# Shaping a helical minibinder against a Pseudobutyrivibrio DUF177 protein

Target, a DUF177 domain-containing protein: MKISIKDITSLTDASKKFAGSCDIKDFSYLGSEFSINHIEPFEVVLSMIGNGKLHITFDTESTISGACDRCLTEVTFKVPVSVDETIQVTDGEVVPDEELGPYSFIDGEDILVDELILNEILVNFPAKILCQDDCKGICPVCGKNRNIEACGCDDTVLDPRMAQFLDVFNSFKEVK

Starting binder, 75 residues: PSYIILGLKFLYNNEDNPEIREIFKKLLVKAFQEGNPSISSILRLMKKMFKKIGLPEKFKKYKKIMDLFKEEYGQ

Modelled complex:
């Protein structure tokens, strides 16, 4: 979804509301694919707040599904989206921020709502994605999902170098 | 564009605080998603994430380090 700022930027103290939508259905995170199953209905509010500043605000919640980090079963979780951005506009055109430079969510005179949503999903993405808080995971010896059936394997022989290697590999496998 | 990834990898590999390491991991994800990453988008997300974890003062430190990578490896 794109919103043109053209008509509002010519006004001094104006506010406009737009019915929000997101066209993105999937994204990658650390080599895994995630689905955006649902975005709660929302309104994008654009406000000229004086001194050429355009305020962009909206709040919603995403429902996302992907694989459990430990047992790989599919899980569904929620990620909040809270956008509160201020941009500088001069003579109807967006001016880069003096400290931080251009805005990735601005393309000419258009606000890229999908970019704002994806950035908030990234910011609020959970560090661990688990099917349950006490997920027992995959047995490193036999490969059984311990949440479904017990295994008699002795975990005390787990090689810590394998766990460390997999963590490093997964974190940087896309760099090459 | 490679100075951005080099800088973020350096920060990730040399940071002991797990909350701060998580920020650099997310910034690396953003950088790879863009293909040709924008330093402006990376720094804007970095600032937001440091504010969110209650460490807004650390942004200036890590921005300076990224600026050094730009000087050394940038065009």
């Amino acid at each position: 979804m794109k919103i043109s700022i053209k008509d509002i930027t010519s006004l001094t103290d104006a506010s406009k509301k737009f019915a929000g939508s997101c066209d993105i259905k999937d994204f990658s995170y650390l080599g895994s694919e995630f689905s955006i199953n649902h975005i709660e209905p929302f309104e994008v509010v654009l406000s000229m707040i004086g001194n050429g500043k355009l305020h962009i605000t909206f709040d919603t919640e995403s429902t996302i599904s992907g694989a459990c980090d430990r047992c790989l079963t599919e899980v569904t979780f929620k990620v909040p989206v809270s956008v509160d951005e201020t941009i500088q506009v001069t003579d109807g055109e967006v001016v880069p921020d003096e400290e931080l430079g251009p805005y990735s969510f601005i393309d000419g005179e258009d606000i890229l709502v999908d970019e704002l949503i994806l950035n908030e999903i990234l910011v609020n993405f959970p560090a661990k994605i688990l099917c349950q808080d006490d997920c027992k995971g995959i047995c490193p010896v036999c490969g059984k999902n311990r949440n479904i059936e017990a295994c008699g394997c002795d975990d005390t022989v787990l090689d810590p170098r394998m766990a460390q290697f997999l963590d490093v590999f997964n974190s940087f496998k896309e760099v090459k | 564009p490679s100075y951005i990834i080099l800088g973020l990898k350096f920060l990730y590999n040399n940071e002991d605080n797990p909350e701060i390491r998580e920020i650099f991991k997310k910034l690396l994800v953003k950088a790879f998603q863009e293909g040709n990453p924008s330093i402006s988008s990376i720094l804007r997300l970095m600032k937001k994430m440091f504010k969110k974890i209650g460490l807004p003062e650390k942004f200036k430190k890590y921005k300076k380090i990224m600026d050094l990578f730009k000087e050394e490896y940038g065009q």

The binder's second helix lies against target Ser28 to Leu30 and a helical stretch from Glu115 to Asn124. Its third helix reaches that same stretch and the target loop from Glu99 to Ser104. The site mixes hydrophobic side chains, glutamates and accessible backbone groups.

All structures and binding effects here come from computation, not measurement. Every change is made in the binder, starting from the incumbent, the best design so far.

## 1. p.Lys26Thr + p.Phe32Leu

This variant is predicted to engage the target far less strongly than the starting design. Lys26, in helix 2, hydrogen-bonds to the backbone of target Leu122, Val123 and Phe125, while nearby Phe32 has no stable contact. Threonine probably lacks the reach to replace lysine, but the variant cannot be placed reliably and either change could be responsible.

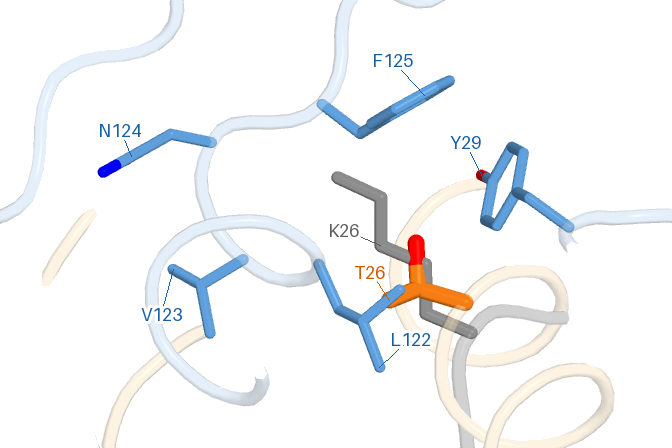
The p.Lys26Thr change beside target Tyr29 and Leu122 to Phe125, with the old side chain gray, the new one orange and target residues blue. Only one of the repeated predictions is pictured each time, with dashes for its possible hydrogen bonds; the text follows the consensus of the predictions, so the two can differ.

## 2. p.Lys52Pro + p.Phe59Leu

This variant binds much worse in the model. Lys52, in helix 3, rests on target Val123 and hydrogen-bonds to Asn124; Phe59, in helix 4, leans on target Leu100. Neither replacement keeps those contacts, and proline may also distort the helix.

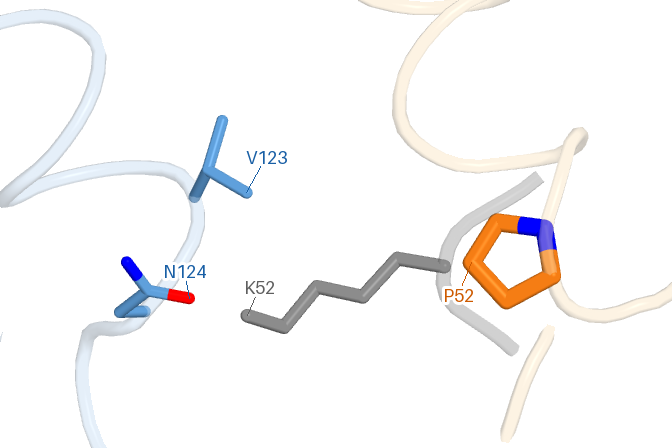
The p.Lys52Pro change with target Val123 and Asn124.

## 3. p.Lys30Arg + p.Arg44Ala

When these changes are introduced, predicted binding declines sharply. Arg44, in helix 3, lies against target Leu100 and Tyr103 and hydrogen-bonds to the backbone of Gly101 and Pro102. Alanine only grazes Leu100, which plausibly leaves that loop unsupported. In helix 2, Arg30 retains lysine's salt bridge to target Glu115 but loses its hydrogen bond to Asn119.

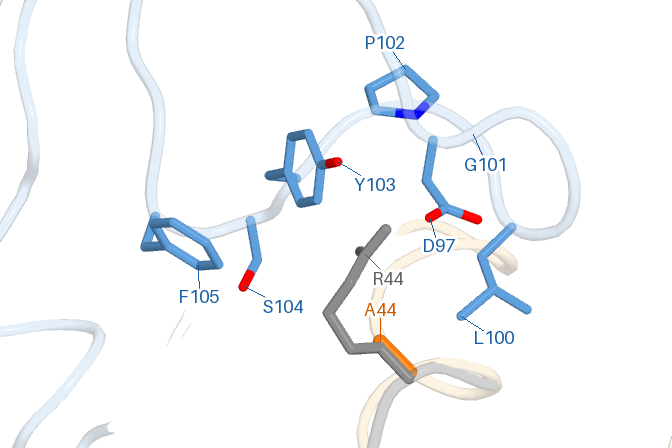
The p.Arg44Ala change with target Asp97 and Leu100 to Phe105.

## 4. p.Lys25Leu + p.Leu28His + p.Arg44Gln

This variant's affinity is estimated to be lower than the incumbent's. Gln44 reproduces arginine's loop contacts, and Leu25 touches target Leu30 as lysine did. His28 gives up a glancing contact with target Phe172, and binder Val29 leaves target Leu122. These small differences offer no clear explanation.

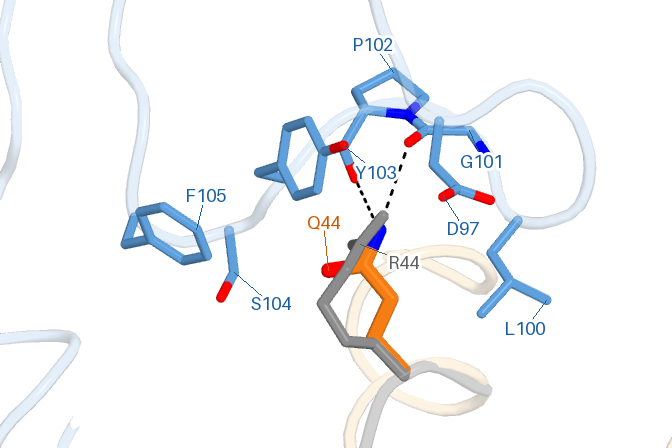
The p.Arg44Gln change with target Asp97 and Leu100 to Phe105.

## 5. p.Ile5Met + p.Arg44Asp

With these changes, the modelled binder appears to bind far less tightly, and no dependable pose emerges. Ile5, in helix 1, had no persistent contact. Aspartate at 44 is the likelier culprit, being short, negatively charged near an acidic loop, and unable to donate side-chain hydrogen bonds to backbone carbonyls.

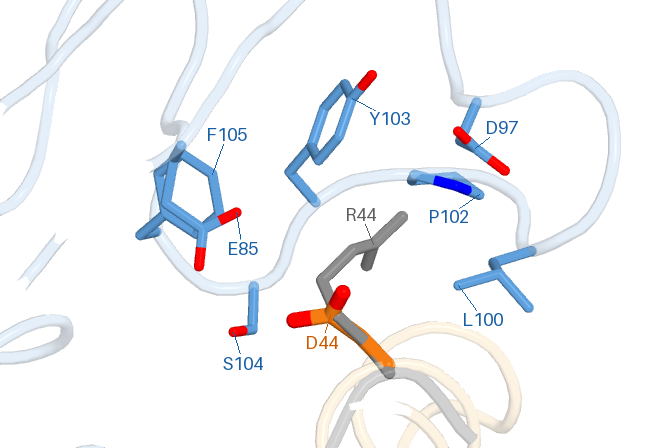
The p.Arg44Asp change with target Glu85, Asp97, Leu100 and Pro102 to Phe105.

## 6. p.Ser41Thr + p.Arg44His

Computationally, this binder compares favorably with the incumbent and replaces it. His44 preserves arginine's packing and backbone hydrogen bonds and also meets target Asp97. A turn away, Thr41 settles against target Ser104, which serine only brushed. Binder Lys47 trades its salt bridge with target Glu99 for contact with Leu100, and binder Lys63 now touches both. A snugger fit around the loop may explain the gain, though the two changes cannot be separated.

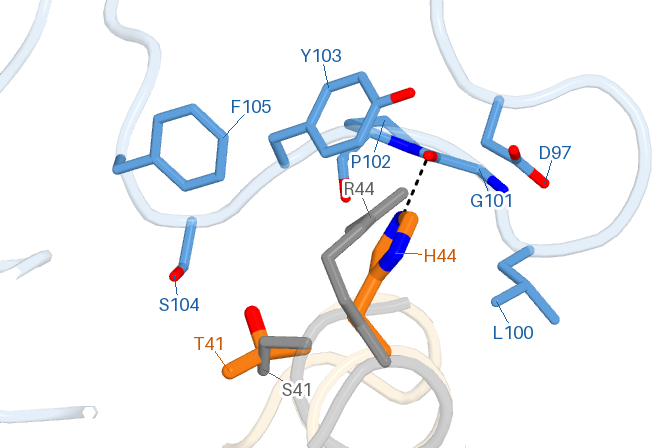
The p.Ser41Thr and p.Arg44His changes with target Asp97 and Leu100 to Phe105.

## 7. p.His44Arg + p.Lys48Asn

This variant is predicted to engage the target much less strongly than the incumbent. Restoring arginine forfeits the contact with target Asp97, and binder Lys47 and Lys63 leave target Leu100. Further along helix 3, the short, neutral Asn48 cannot make lysine's salt bridges to target Glu85 and Glu120. Both losses may contribute.

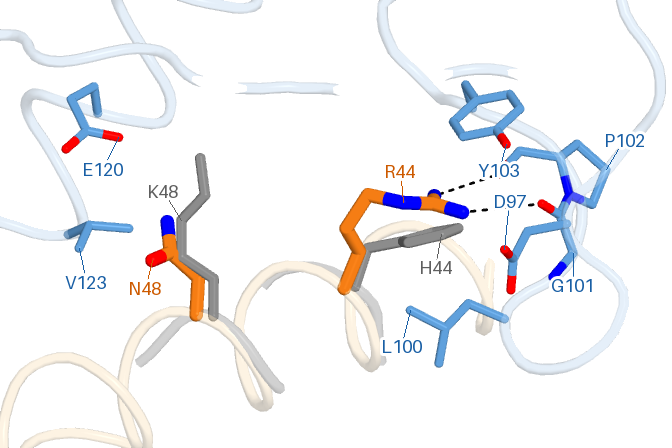
The p.His44Arg and p.Lys48Asn changes with target Asp97, Leu100 to Tyr103, Glu120 and Val123.

## 8. p.Phe10Tyr + p.Gln33Asn + p.Lys60Glu

This variant binds better in the model and becomes the incumbent. In helix 2, the shorter Asn33 keeps glutamine's hydrogen bond to the backbone of target Ser28 and also nestles against that residue. Position 10 makes no lasting contact before or after. Glu60, in helix 4, brings a like charge near target Glu99, where lysine had no steady partner. Asn33 is the most visible improvement, but it is not tested alone.

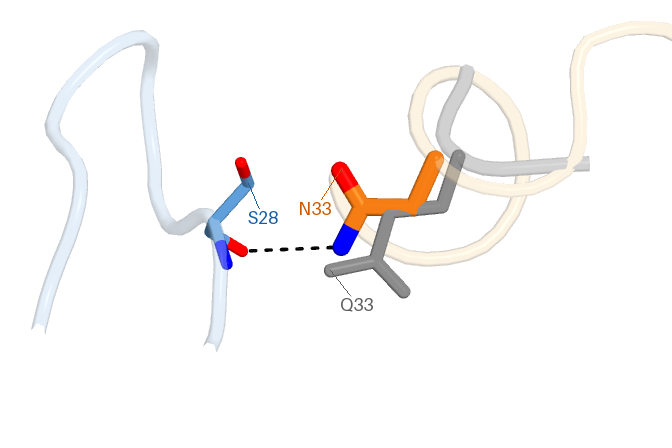
The p.Gln33Asn change with target Ser28.

## 9. p.Lys25Arg + p.Lys26Arg + p.Leu45Val

Once these changes are introduced, predicted binding falls steeply and the pose becomes uncertain. In the incumbent, Lys26 fits among target Tyr29, Leu122, Val123 and Phe125. Arginine keeps the charge, but its broad guanidinium may not suit that space. The contacts of Lys25 with target Leu30 and of Leu45 with target Asn119 are also at stake.

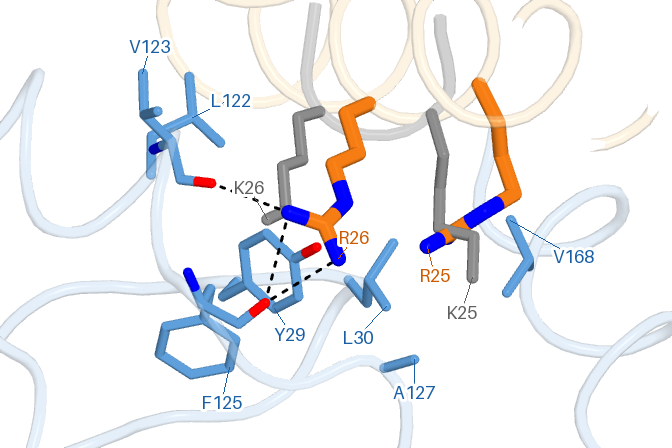
The p.Lys25Arg and p.Lys26Arg changes with target Tyr29, Leu30, Leu122, Val123, Phe125, Ala127 and Val168.

## 10. p.Glu22Leu + p.His44Phe + p.Phe59Tyr

The estimated affinity here is far below the incumbent's, and the binder shifts. Phe44 touches target Glu85, Leu100 and Phe105, but its ring cannot make histidine's hydrogen bonds, suggesting that bulk alone is insufficient. Tyr59 loosens the contact with target Leu100, while Leu22, like glutamate before it, touches target Ala127.

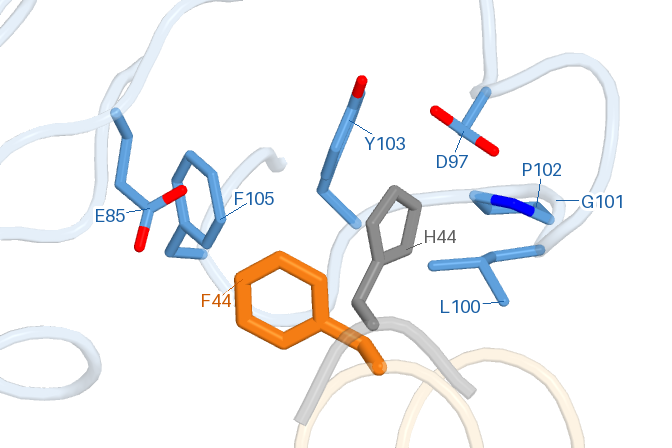
The p.His44Phe change with target Glu85, Asp97, Leu100 to Tyr103 and Phe105.

## 11. p.Lys30Arg + p.Ser40Arg

With this pair, the binder is predicted to hold the target much less tightly. Arg30 keeps lysine's contacts this time. Arg40, in helix 3, spreads over target Leu100 to Tyr103 but loses serine's hydrogen bond to the Leu100 backbone. The pose moves, and His44 exchanges target Asp97, Leu100 and Gly101 for Glu85. Crowding at position 40 is a reasonable inference.

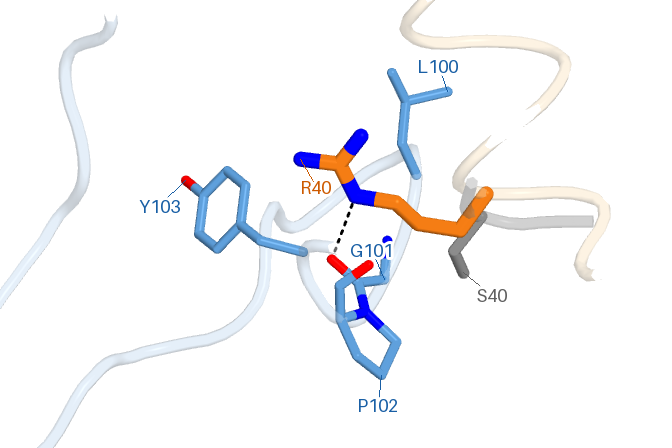
The p.Ser40Arg change with target Leu100 to Tyr103.

## 12. p.Lys26Tyr + p.Glu34Asn

In the computation, this binder compares very unfavorably with the incumbent and has no trustworthy pose. Asn34 removes a negative charge near target Glu115, which would ordinarily help. Suspicion therefore falls on Tyr26, whose rigid ring is a poor substitute for a flexible chain ending in an amine.

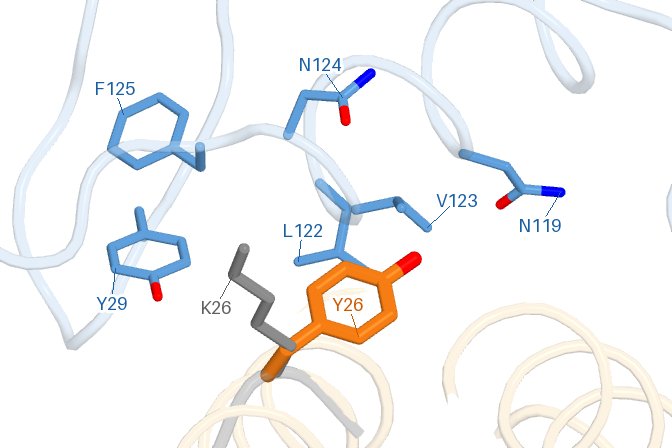
The p.Lys26Tyr change, overlaid on the earlier design's pose, with target Tyr29, Asn119 and Leu122 to Phe125.

## 13. p.Leu45Phe + p.Glu60Arg

This variant is expected to engage the target far less strongly than the incumbent. Yet Phe45 extends leucine's contact with target Asn119 to Leu122 and Val123, and Arg60 turns the like-charge pairing with target Glu99 into a salt bridge. The contacts do not explain the loss.

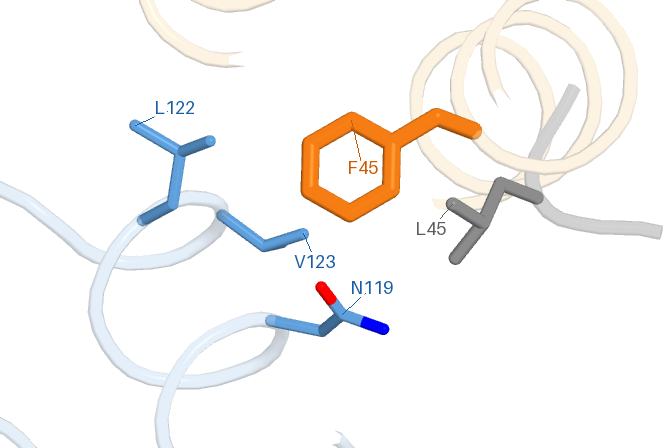
The p.Leu45Phe change with target Asn119, Leu122 and Val123.

## 14. p.Asn14Gln + p.Lys25Gln

This variant is predicted to bind better and takes over as incumbent. Gln25 keeps lysine's contact with target Leu30, reaches Met162 and hydrogen-bonds to Tyr29. A neutral amide may suit this partly hydrophobic patch by offering a hydrogen bond without burying a charge. Position 14, in helix 1, has no stable contact either way, although an indirect contribution remains possible.

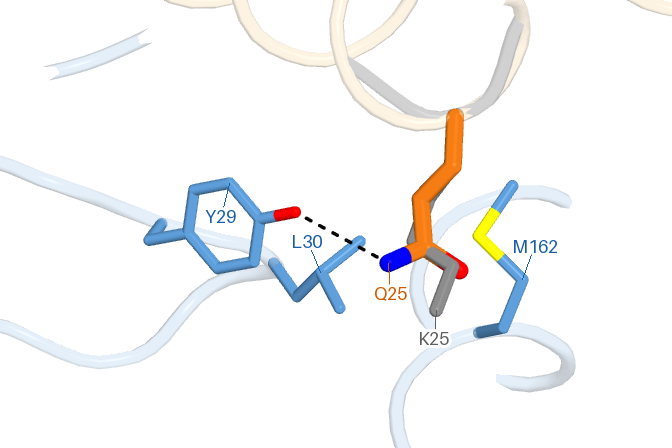
The p.Lys25Gln change, with the old binder overlaid on the new pose, beside target Tyr29, Leu30 and Met162.

## 15. p.Lys9Arg + p.Lys26Pro

When this pair is introduced, predicted binding drops heavily and the model finds no reliable placement. Lys9, in helix 1, had been lying against target Leu166 and hydrogen-bonding to Asn170, which arginine might disturb. Pro26 cannot supply lysine's hydrogen bonds and probably kinks helix 2 as well.

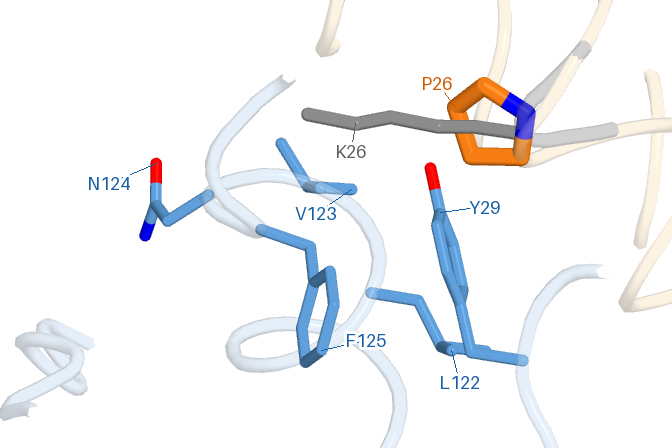
The p.Lys26Pro change with target Tyr29 and Leu122 to Phe125.

## The resulting design

Variant 14 is the best overall, with a confidently modelled interface and much better predicted binding than the start. It carries p.Phe10Tyr + p.Asn14Gln + p.Lys25Gln + p.Gln33Asn + p.Ser41Thr + p.Arg44His + p.Lys60Glu.

Final binder: PSYIILGLKYLYNQEDNPEIREIFQKLLVKAFNEGNPSISTILHLMKKMFKKIGLPEKFEKYKKIMDLFKEEYGQ

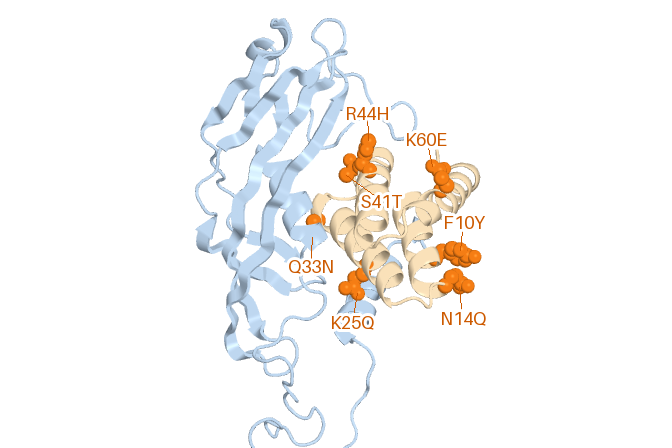
The final complex, with the target pale blue, the binder pale orange and side chains that differ from the start as orange spheres.

## What this target wants

Changes always came in combination, so these preferences are inferences. In helix 2, the predictions favor a slender lysine at 26 to reach the target backbone at Val123 and Phe125. Every variant replacing it, whether with threonine, arginine, tyrosine or proline, lacks a reliable pose. They also favor neutral amides at 25 and 33, and Lys30 facing target Glu115.

Around target Leu100, they favor a small Ser40, Thr41, a hydrogen-bonding ring in His44, and hydrophobic Phe59. Leu45, Lys48 and Lys52 cover the target helix from Asn119 to Asn124. In the final model, binder Ile5, Lys9, Tyr12, Val29 and Phe32 also cover the hydrophobic face formed by target Met162, Phe165, Leu166 and Phe169.

The predictions argue against helical prolines, bulk at 40 or 45, and alanine, aspartate or phenylalanine at 44. They favor a close fit that preserves hydrogen bonds to the target backbone over simply adding contacts or positive charge.